# Designing a nanobody against a GLPGLI family protein

This site asks a binder to cover exposed aromatic and aliphatic side chains while accommodating the acidic and basic residues around them. The binder needs nonpolar surface that fits the helices, along with polar groups that suit the neighbouring loops. The target is a GLPGLI family protein from Flavobacterium ardleyense, possibly a single domain of it, and the binder is a nanobody. All structures and binding outcomes here are computational estimates, and none has been measured.

Target sequence: MKRYHMKHIILFFLLVQSFLVFSQYKSGRIEYNLVIGHDEKLANDEKFKFVLESAIEGAKLISFDLVFNNESSFFKKKESLENENTGYAEAMSGAKDCYYNIKNGIEKIKQIDNYTGHFVIKYNDETKWELSEETKIIDNYICYKAISTQIVINSKSTFTHPVIAWYCPSIPFSYGPKGYTGLPGLILELQVRHIKWGATKISLSTENKIIDEPTKGKVVTEEEYKNIVIKGSPTF

Starting nanobody: DVQLQESGGGLVQAGGSLRLSCAASGSFLGHMILGWWRQAPGKEREFVARIKSGGKIKLADSVKGRFTISIDSAENTLALQMNRLKPEDTAVYYCFALNESLYWGQGTQVTVSS

Predicted structure:
């Protein structure tokens, strides 16, 4: 009787182990929505109020794809109907920028189109995460909170914006929207100031999918790009 | 970080024309929505025109067919060509630029006499 029960316990343990191995994913696609929130300080600014109200409505029509594999990820806005409101939402959130991230890479790639041209910007993002044990459920996944700070420097001041990410360890890929990476799980929700990217559809695959690095545009460093934009401004 | 400076305002007779220009320091023409708003005495600010990445243009209904917005790539400036001006167009005109931040100029006075 003890030997018979031990055989069943060993068989059960092997079946559980096989089930865990079978759950390894090699690629995926996450669809994110865009939510631009109300901000009382900005809403009370007469100069900003109309732009904010338009952006809030436009964001409802905007979504994104994050495609990824074990080697890289690519984050891009999905094609959608455009109107005046989506234009404000896109500008306020930087929604037309694309992000390519190599696994374990410190160097990140941002693709942008603007009045001065098409650019492929290589930059280092040194986002530092403070991990928390706070949890919530997103699309039936247990997610953990991480906090960071976006530092914004202009000619007159330095100021900071809070960054909040909810990452999912059961999807063990260190990627996310807007080029945010470096968490022990996929970011399913990102909030920067009053703007939120939230996962609405999660598609995981055991098959690999090739993800191409963006190549359209002038390849520059972040410092080179800033110099081009600053020096290209009118001088009098 | 971005400072905007309007020019080209002044006094003009009804039916006349003016060309406003907006110059920027910093990243003005890099990746923004660029445009014009106006404010008449005792009224709220009113949208006039904007241009966005890719060159797509929007004009207020009140100025369609009379106003043209453009980027002068040689001068790296935003322009507003105002034709067939009416007394109702009398206002302070503000240049704006929007990316993740919103920037405004100081404004330039346009006065249209009857």
């Amino acid at each position: 009787m003890k030997r018979y029960h031990m055989k069943h316990i060993i068989l059960f343990f092997l079946l559980v182990q096989s089930f865990l191995v079978f759950s390894q994913y090699k690629s995926g696609r996450i669809e994110y929505n865009l939510v631009i929130g109300h901000d009382e300080k900005l809403a009370n600014d007469e100069k900003f109020k109309f732009v904010l109200e338009s952006a809030i409505e436009g964001a409802k029509l905007i979504s994104f794809d994050l495609v990824f594999n074990n080697e890289s990820s690519f984050f891009k806005k999905k094609e959608s109907l455009e109107n005046e409101n989506t234009g404000y939402a896109e500008a306020m959130s930087g929604a037309k920028d694309c992000y390519y991230n190599i696994k374990n890479g410190i160097e990140k790639i941002k693709q942008i189109d603007n009045y001065t041209g098409h650019f492929v910007i290589k930059y280092n993002d040194e986002t530092k995460w403070e991990l928390s044990e706070e949890t919530k459920i997103i699309d039936n996944y247990i997610c953990y909170k991480a906090i960071s700070t976006q530092i914004v420097i202009n000619s007159k001041s330095t100021f900071t914006h809070p960054v909040i990410a909810w990452y999912c360890p059961s999807i063990p890929f260190s990627y996310g929207p807007k080029g945010y990476t470096g968490l022990p799980g996929l970011i399913l929700e990102l909030q920067v100031r009053h703007i939120k990217w939230g996962a609405t559809k999660i598609s995981l695959s055991t098959e690999n999918k090739i993800i191409d690095e963006p190549t359209k545009g002038k390849v520059v460093t972040e410092e080179e790009y800033k110099n081009i934009v600053i020096k290209g401004s009118p001088t009098f | 970080d971005v400072q905007l400076q309007e020019s080209g305002g002044g006094l003009v007779q009804a039916g006349g024309s003016l060309r406003l220009s907006c110059a920027a320091s910093g990243s003005f023409l890099g990746h923004m929505i660029l445009g014009w708003w106006r404010q008449a005495p005792g009224k709220e600010r009113e949208f006039v025109a904007r241009i966005k990445s890719g060159g797509k243009i929007k004009l207020a209904d009140s100025v369609k067919g009379r106003f043209t917005i453009s980027i002068d790539s040689a001068e790296n400036t935003l322009a507003l060509q105002m034709n067939r001006l009416k007394p109702e167009d009398t206002a302070v005109y503000y240049c704006f630029a929007l990316n993740e931040s919103l920037y405004w100029g100081q404004g330039t006075q346009v006065t249209v006499s009857s």

Numbering is sequential along each chain and follows no antibody scheme. At the start, the nanobody's Ile33 and Leu98 rest on the target's helical Tyr88 and Ala91, while its CDR1 and CDR2 loops meet the target's Tyr115. Each candidate is built from and compared with the reference, the best design up to that point. Substitutions are always in the nanobody.

Candidate 1. Serine in place of Lys52 in CDR2, with proline for Glu100 and glutamate for Leu102 in CDR3, is far less likely to bind, by the model. No reliable pose emerges. In the reference, Lys52 hydrogen-bonds through its backbone to the target's Tyr115, Glu100 pairs with target Lys178, and Leu102 lies on target Phe48. Proline may distort CDR3, and a charge may suit Phe48 poorly, but the effects cannot be separated.

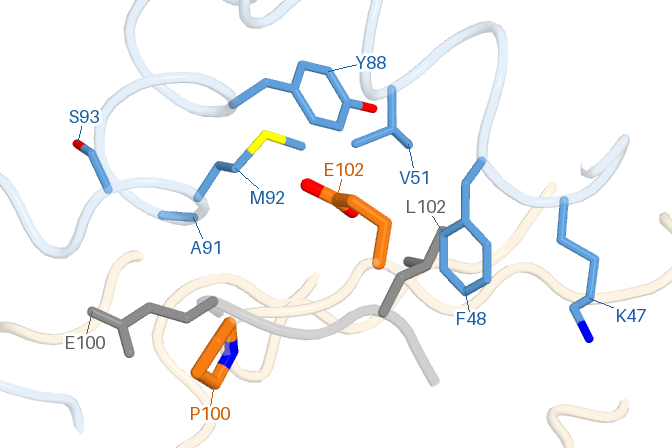
Glu102 and Pro100 are shown with target Phe48, Val51 and Ala91, with old side chains in gray, new ones in orange and target residues in blue. Only one of the repeated predictions is pictured each time, with dashes for its possible hydrogen bonds; the text counts only contacts that most of the models share.

Candidate 2. Tryptophan in place of Met32 and methionine for Leu34 in CDR1, with asparagine for Arg50 in CDR2, leave predicted affinity about level. The pose shifts. Trp32 packs against the target's Tyr115 where Met32 made a backbone hydrogen bond, and Met34 leaves that ring for target Pro234 and Phe236. Asn50 turns a salt bridge with target Glu84 into a hydrogen bond, so a neutral polar partner may suffice there. The reference stays.

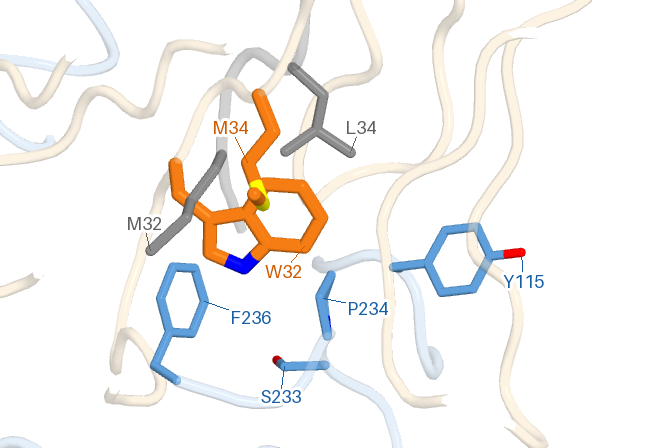
Trp32 and Met34 appear with target Tyr115, Pro234 and Phe236.

Candidate 3. With proline in place of Ile33, serine for Leu34 and phenylalanine for Leu102, the design ranks far lower. The model cannot place it with confidence. The old side chains all made nonpolar contacts with the target: Ile33 with Tyr88 and Ala91, Leu34 with Tyr115, and Leu102 with Phe48. Changing them together plausibly disrupts that packing, and proline also removes a backbone hydrogen-bond donor.

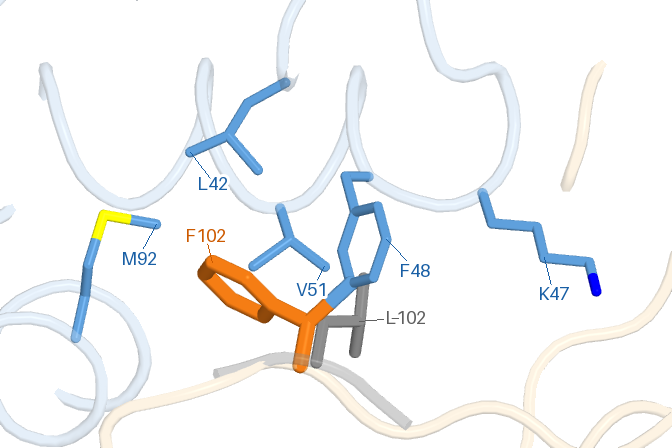
Phe102 is drawn with target Leu42, Lys47, Phe48 and Val51.

Candidate 4. Phenylalanine in place of Leu29, asparagine for Gly30 and leucine for His31 make little difference to the modelled interface. The original CDR1 residues only graze the target. Phe29 now packs against target Val229, but Asn30 and Leu31 remain marginal, and the nanobody's Lys52 comes close to the like-charged target Lys96. Gain and repulsion may offset each other, and nothing is kept.

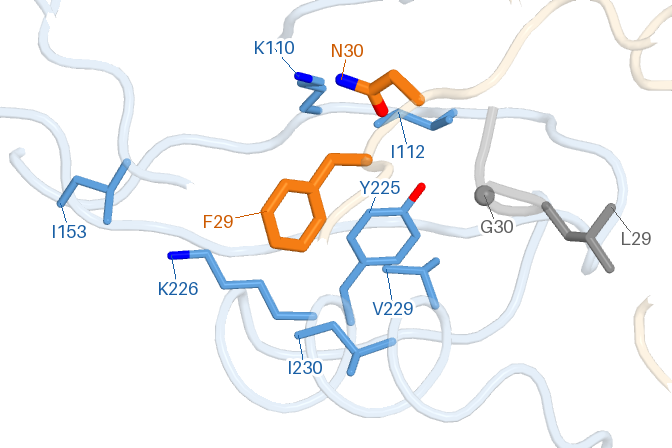
Phe29 and Asn30 are shown with target Tyr225 and Val229, the old binder overlaid on the new pose.

Candidate 5. Alanine in place of Gly26, tyrosine for Leu34 and histidine for Lys52 give much the same predicted affinity. Ala26 stays peripheral, and Tyr34 takes over the packing against target Tyr115, suggesting room for a ring. His52 rests on target Gly87, but both position 52 and the nanobody's Met32 lose their backbone hydrogen bonds to Tyr115. The reference is unchanged.

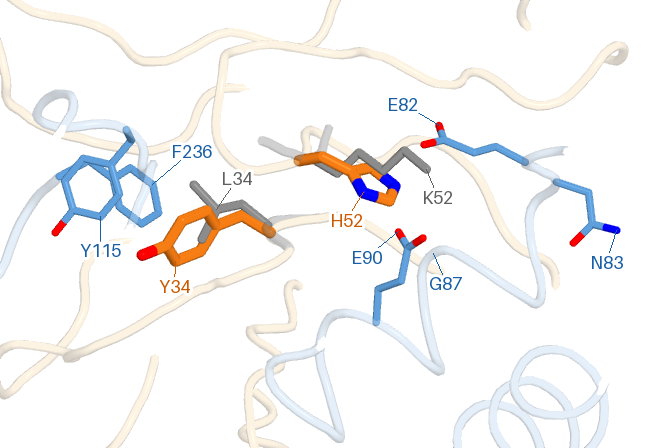
His52 and Tyr34 appear with target Gly87, Glu90 and Tyr115.

Candidate 6. Leucine in place of Ile33, aspartate for Ser101 and glutamine for Leu102 raise predicted affinity. Leu33 keeps the target's Tyr88 and Ala91 and also reaches Gly87. Glycine leaves a hollow on a helix, and leucine, branching farther from the backbone than isoleucine, may fill it better. Gln102 still lies on target Phe48, Asp101 has no stable partner, and the nanobody's Trp37 and Phe96 gain contact with target Val51. The credit cannot be divided, and all three enter the new reference.

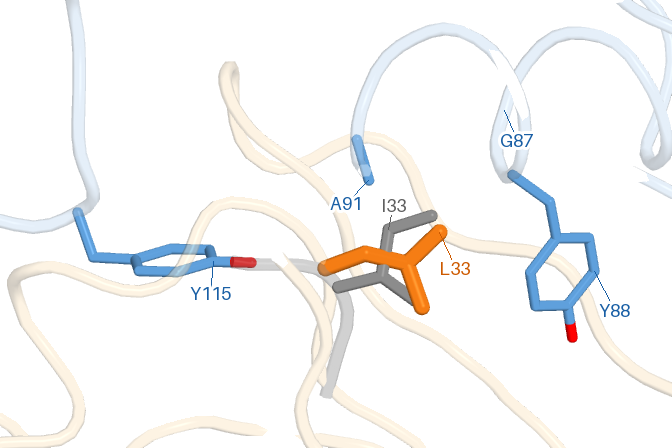
Leu33 is shown with target Gly87, Tyr88, Ala91 and Tyr115.

Candidate 7. With phenylalanine in place of Ser27, isoleucine for Leu98 and tyrosine for Asp101, the design ranks about the same. Ile98 preserves the packing on target Val51, Tyr88 and Ala91, so either aliphatic isomer seems to fit. Tyr101 finds target Val152, while Phe27 loses the serine's contact with target Val229. The exchange appears even and is not carried forward.

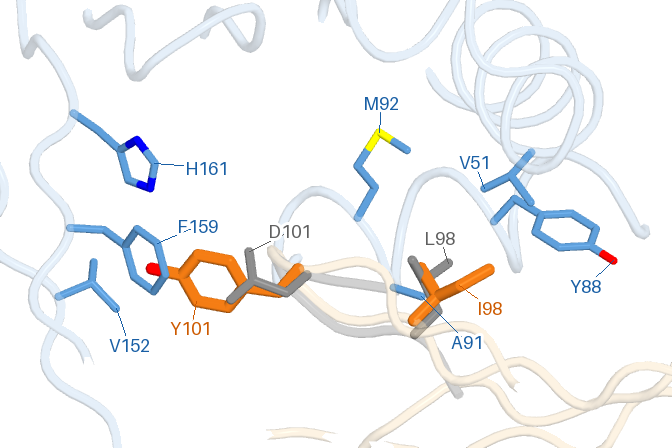
Ile98 and Tyr101 are drawn with target Val51, Tyr88, Ala91 and Val152.

Candidate 8. Arginine in place of His31, the only substitution, is predicted to bind more tightly. Neither side chain holds a steady contact with the target, and the nanobody's Trp37 loses its packing on target Val51. The gain belongs to this CDR1 substitution, although the contacts do not explain it. Arg31 joins the reference.

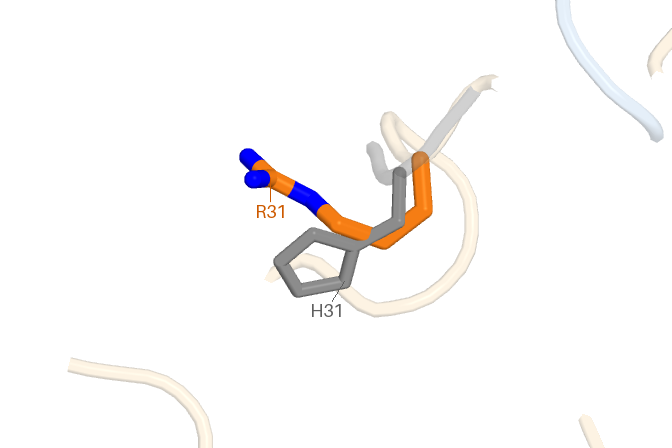
Arg31 is shown in place of histidine, with no target residue near enough to draw.

Candidate 9. Arginine in place of Gly30, phenylalanine for Met32 and isoleucine for Leu33 make predicted affinity fall sharply. No dependable pose remains. In the reference, Gly30 skims target Tyr225 and Val229, Met32 bonds through its backbone to target Tyr115, and Leu33 covers target Gly87 and Tyr88. Isoleucine at 33 and an aromatic at 32 have each been accommodated before, which casts suspicion on the long, charged Arg30 or on the combination.

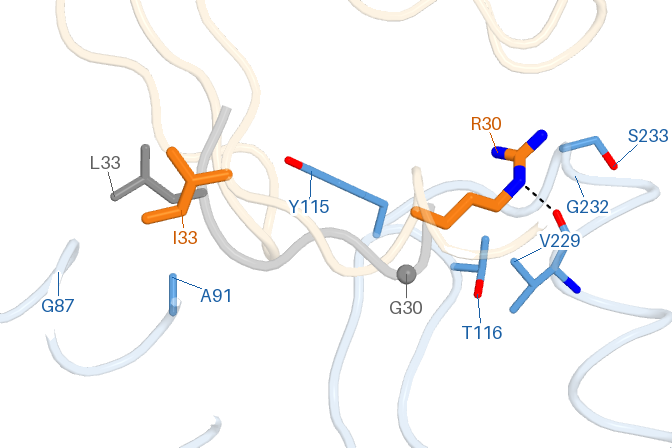
Ile33 and Arg30 appear with target Gly87, Ala91, Tyr115 and Val229.

Candidate 10. With alanine in place of Gly30, arginine for Lys58 in CDR2 and glycine for Glu100, the modelled interface deteriorates. Ala30 gains packing and a backbone hydrogen bond with target Tyr115, and Gly100 replaces a glancing contact with a main-chain bond to target Ala91. However, Arg58 only brushes target Glu84, where lysine packed, and the nanobody's Arg31 approaches target Lys110. That repulsion may contribute, but the cause is uncertain. The set is dropped.

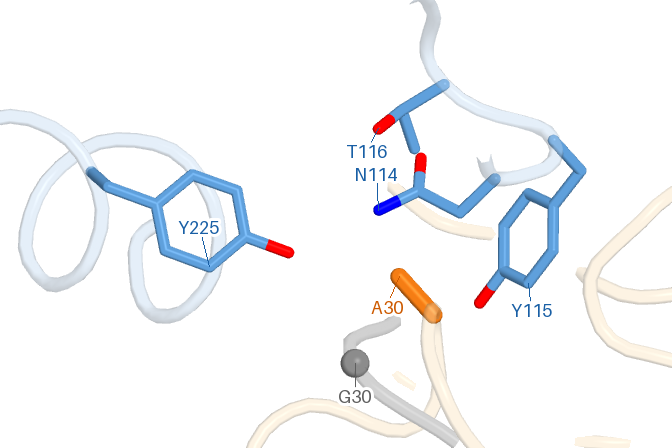
Ala30 is shown with target Asn114, Tyr115, Thr116 and Tyr225.

Candidate 11. Lysine in place of Ser53, isoleucine for Phe96 and methionine for Gln102 are predicted to weaken binding greatly. The model finds no convincing arrangement. Ser53 had hydrogen-bonded to the backbone of target Asp113, while Phe96 and Gln102 lay on target Val51 and Phe48. Lysine may be too long for the serine's niche, and isoleucine may not replace the ring's broad surface.

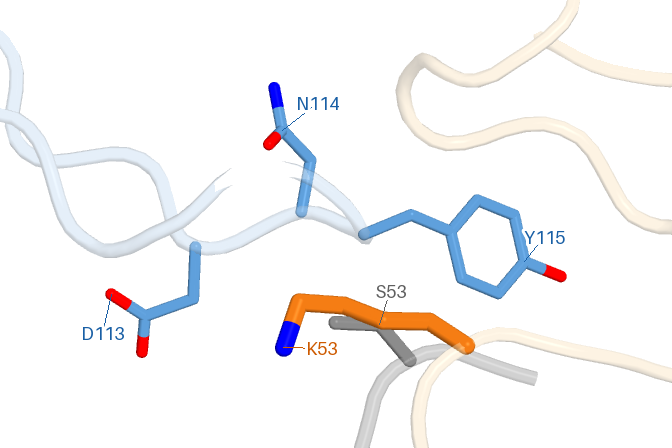
Lys53 is drawn with target Asp113, Asn114 and Tyr115.

Candidate 12. Isoleucine in place of Gly30, serine for Lys52 and glycine for Glu100 leave the design about as likely to bind, by the model. In a shifted pose, Ile30 packs on target Val229 and Gly100 bonds to the backbone of target Ala91. Ser52 gives up salt bridges to target Glu82 and Glu90 but escapes repulsion from target Lys96. The nanobody's Met32 and Leu34 lose hold of target Tyr115, perhaps cancelling the gains. The reference stands.

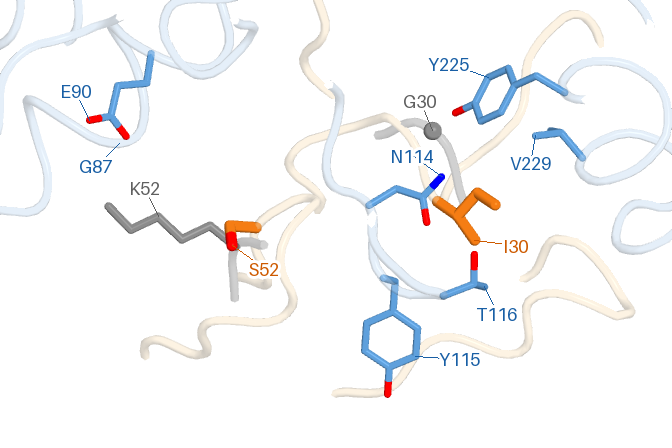
Ile30 and Ser52 appear with target Glu90, Tyr115 and Val229.

Candidate 13. Glutamate in place of Leu34, isoleucine for Phe96 and methionine for Leu98 rank far lower. No trustworthy pose is obtained. The replaced residues packed against the target's Tyr115, Val51, Tyr88 and Ala91, so a charge at 34 and reshaped packing in CDR3 could both be costly. Ile96 also features in candidate 11, making it a suspect, though it is never tested alone.

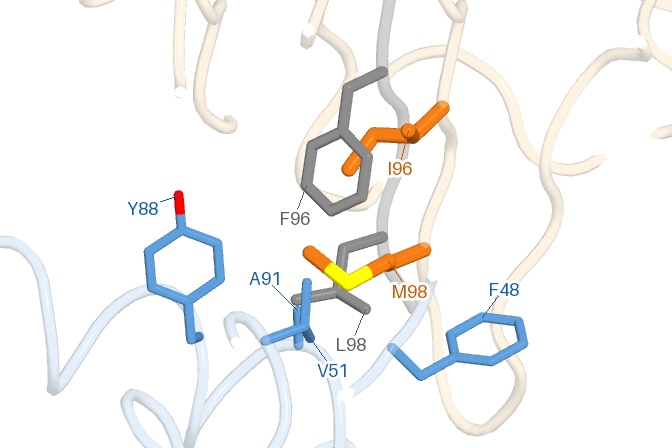
Met98 and Ile96 are shown with target Phe48, Val51, Tyr88 and Ala91.

Candidate 14. With alanine in place of Gly30, serine for Lys52 and aspartate for Gly54, the modelled interface improves. Ala30 bonds through its backbone to target Tyr115 and packs on that ring and Val229. Ser52 has no steady contact, while Asp54 forms a salt bridge with target Lys96, where glycine had no partner. The nanobody's Ser53 gains a main-chain bond to Tyr115 as Met32 and Leu34 release it. Since Ala30 and Ser52 also occur in candidates that bring no gain, the acid facing Lys96 is a plausible but unisolated contributor. This becomes the reference.

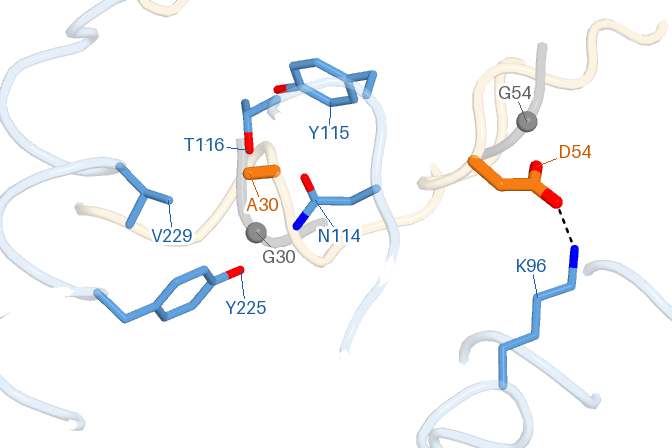
Ala30 and Asp54 are drawn with target Lys96, Tyr115 and Val229.

Candidate 15. Serine in place of Phe28, arginine for Lys58 and glycine for Glu100 make the design more likely to bind, by the model. Phe28 had no lasting contact, whereas the small, polar Ser28 packs on target Val229 and hydrogen-bonds to its backbone. Arg58 lies along target Asn83 and Glu84, which lysine hardly reached. Gly100 bonds to the main chain of target Ala91, and the nanobody's Leu98 trades target Val51 for Met92. Arg58 and Gly100 also occur in candidate 10, so their value may depend on Ser28 or the altered CDR2. All three are kept.

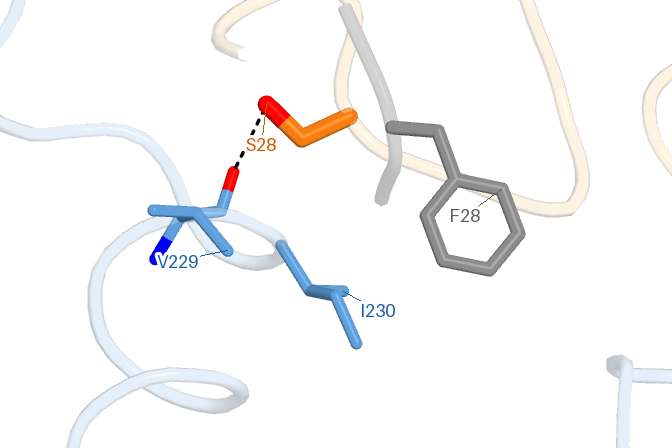
Ser28 is shown with target Val229 and Ile230.

Candidate 16. With methionine in place of Ser28, phenylalanine for Leu33 and isoleucine for Arg58, predicted affinity falls steeply. The pose moves. Met28 still packs on and bonds to target Val229, and Phe33 touches the same Gly87, Tyr88 and Ala91 as leucine, but Ile58 loses target Asn83 and Glu84. The ring may be too bulky against the helix, and isoleucine seems ill suited to that polar edge. The reference stays.

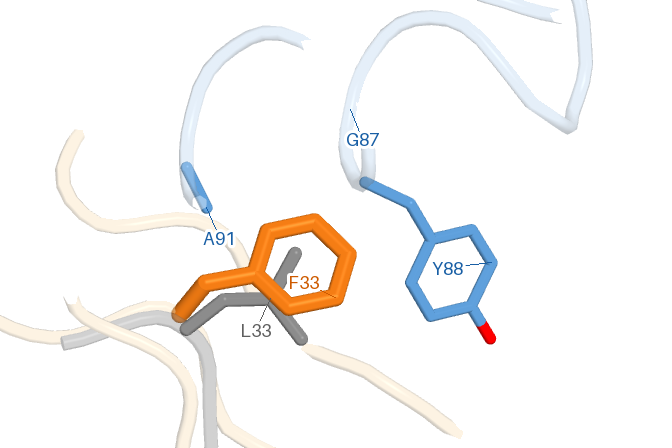
Phe33 appears with target Gly87, Tyr88 and Ala91.

Candidate 17. Alanine in place of Gly26, glycine for Ser28 and leucine for Arg50 are predicted to bind far more weakly. No pose is assigned with confidence. Gly26 was peripheral, but Ser28 held target Val229, and Arg50 bonded to the backbone of target Glu84 while packing on Glu84 and Tyr88. Leucine cannot make that side-chain bond and glycine has no hydroxyl, so lost polar anchors are a reasonable explanation.

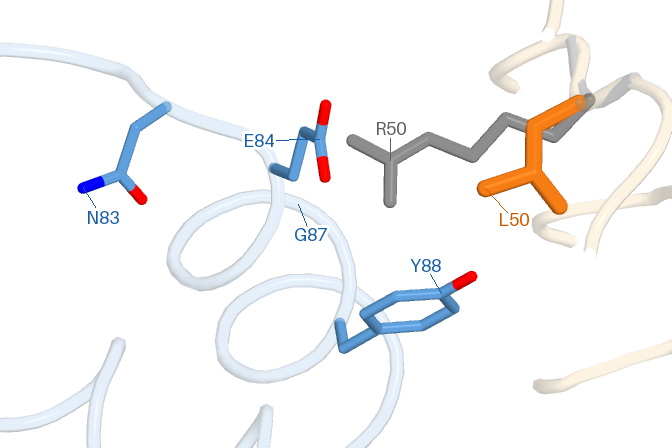
Leu50 is shown with target Asn83, Glu84, Gly87 and Tyr88, the variant overlaid on the earlier design's pose.

The best design is candidate 15, which combines the substitutions of candidates 6, 8, 14 and 15. It ranks far higher than the start, and its modelled interface is confident.

Final nanobody: DVQLQESGGGLVQAGGSLRLSCAASGSSLARMLLGWWRQAPGKEREFVARISSDGKIRLADSVKGRFTISIDSAENTLALQMNRLKPEDTAVYYCFALNGDQYWGQGTQVTVSS

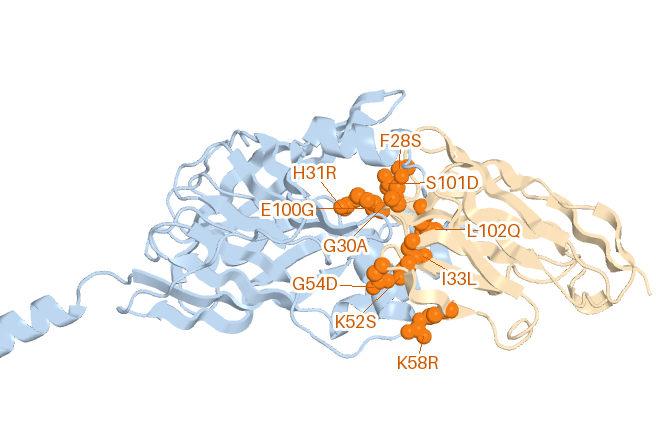
The final complex has the target in pale blue and the nanobody in pale orange, with side chains that differ from the start as orange spheres.

On the target's helices, the predictions favor aliphatic packing, with the nanobody's Leu33 and Leu98 over Tyr88 and Ala91. The nanobody's aromatic Trp37, Phe96 and Trp104, together with Gln102, cover target Phe48, Phe50 and Val51. Small residues are favored where backbones meet: Ser28 at target Val229, Ala30 and Ser53 at target Tyr115, and Gly100 at target Ala91.

Around this core, the predictions favor complementary charge. In the final model, the nanobody's Arg31 pairs with target Asp97, Asp54 with target Lys96, Lys56 with target Glu82, and Asp101 with target Arg193, while Arg50 and Arg58 lie against target Glu84. They count against proline at 33 or 100, phenylalanine at 33, arginine at 30, serine or glutamate at 34, lysine at 53, isoleucine at 96, and aliphatic residues at 50 or 58. Each of these appears only alongside other substitutions, so the cautions are provisional.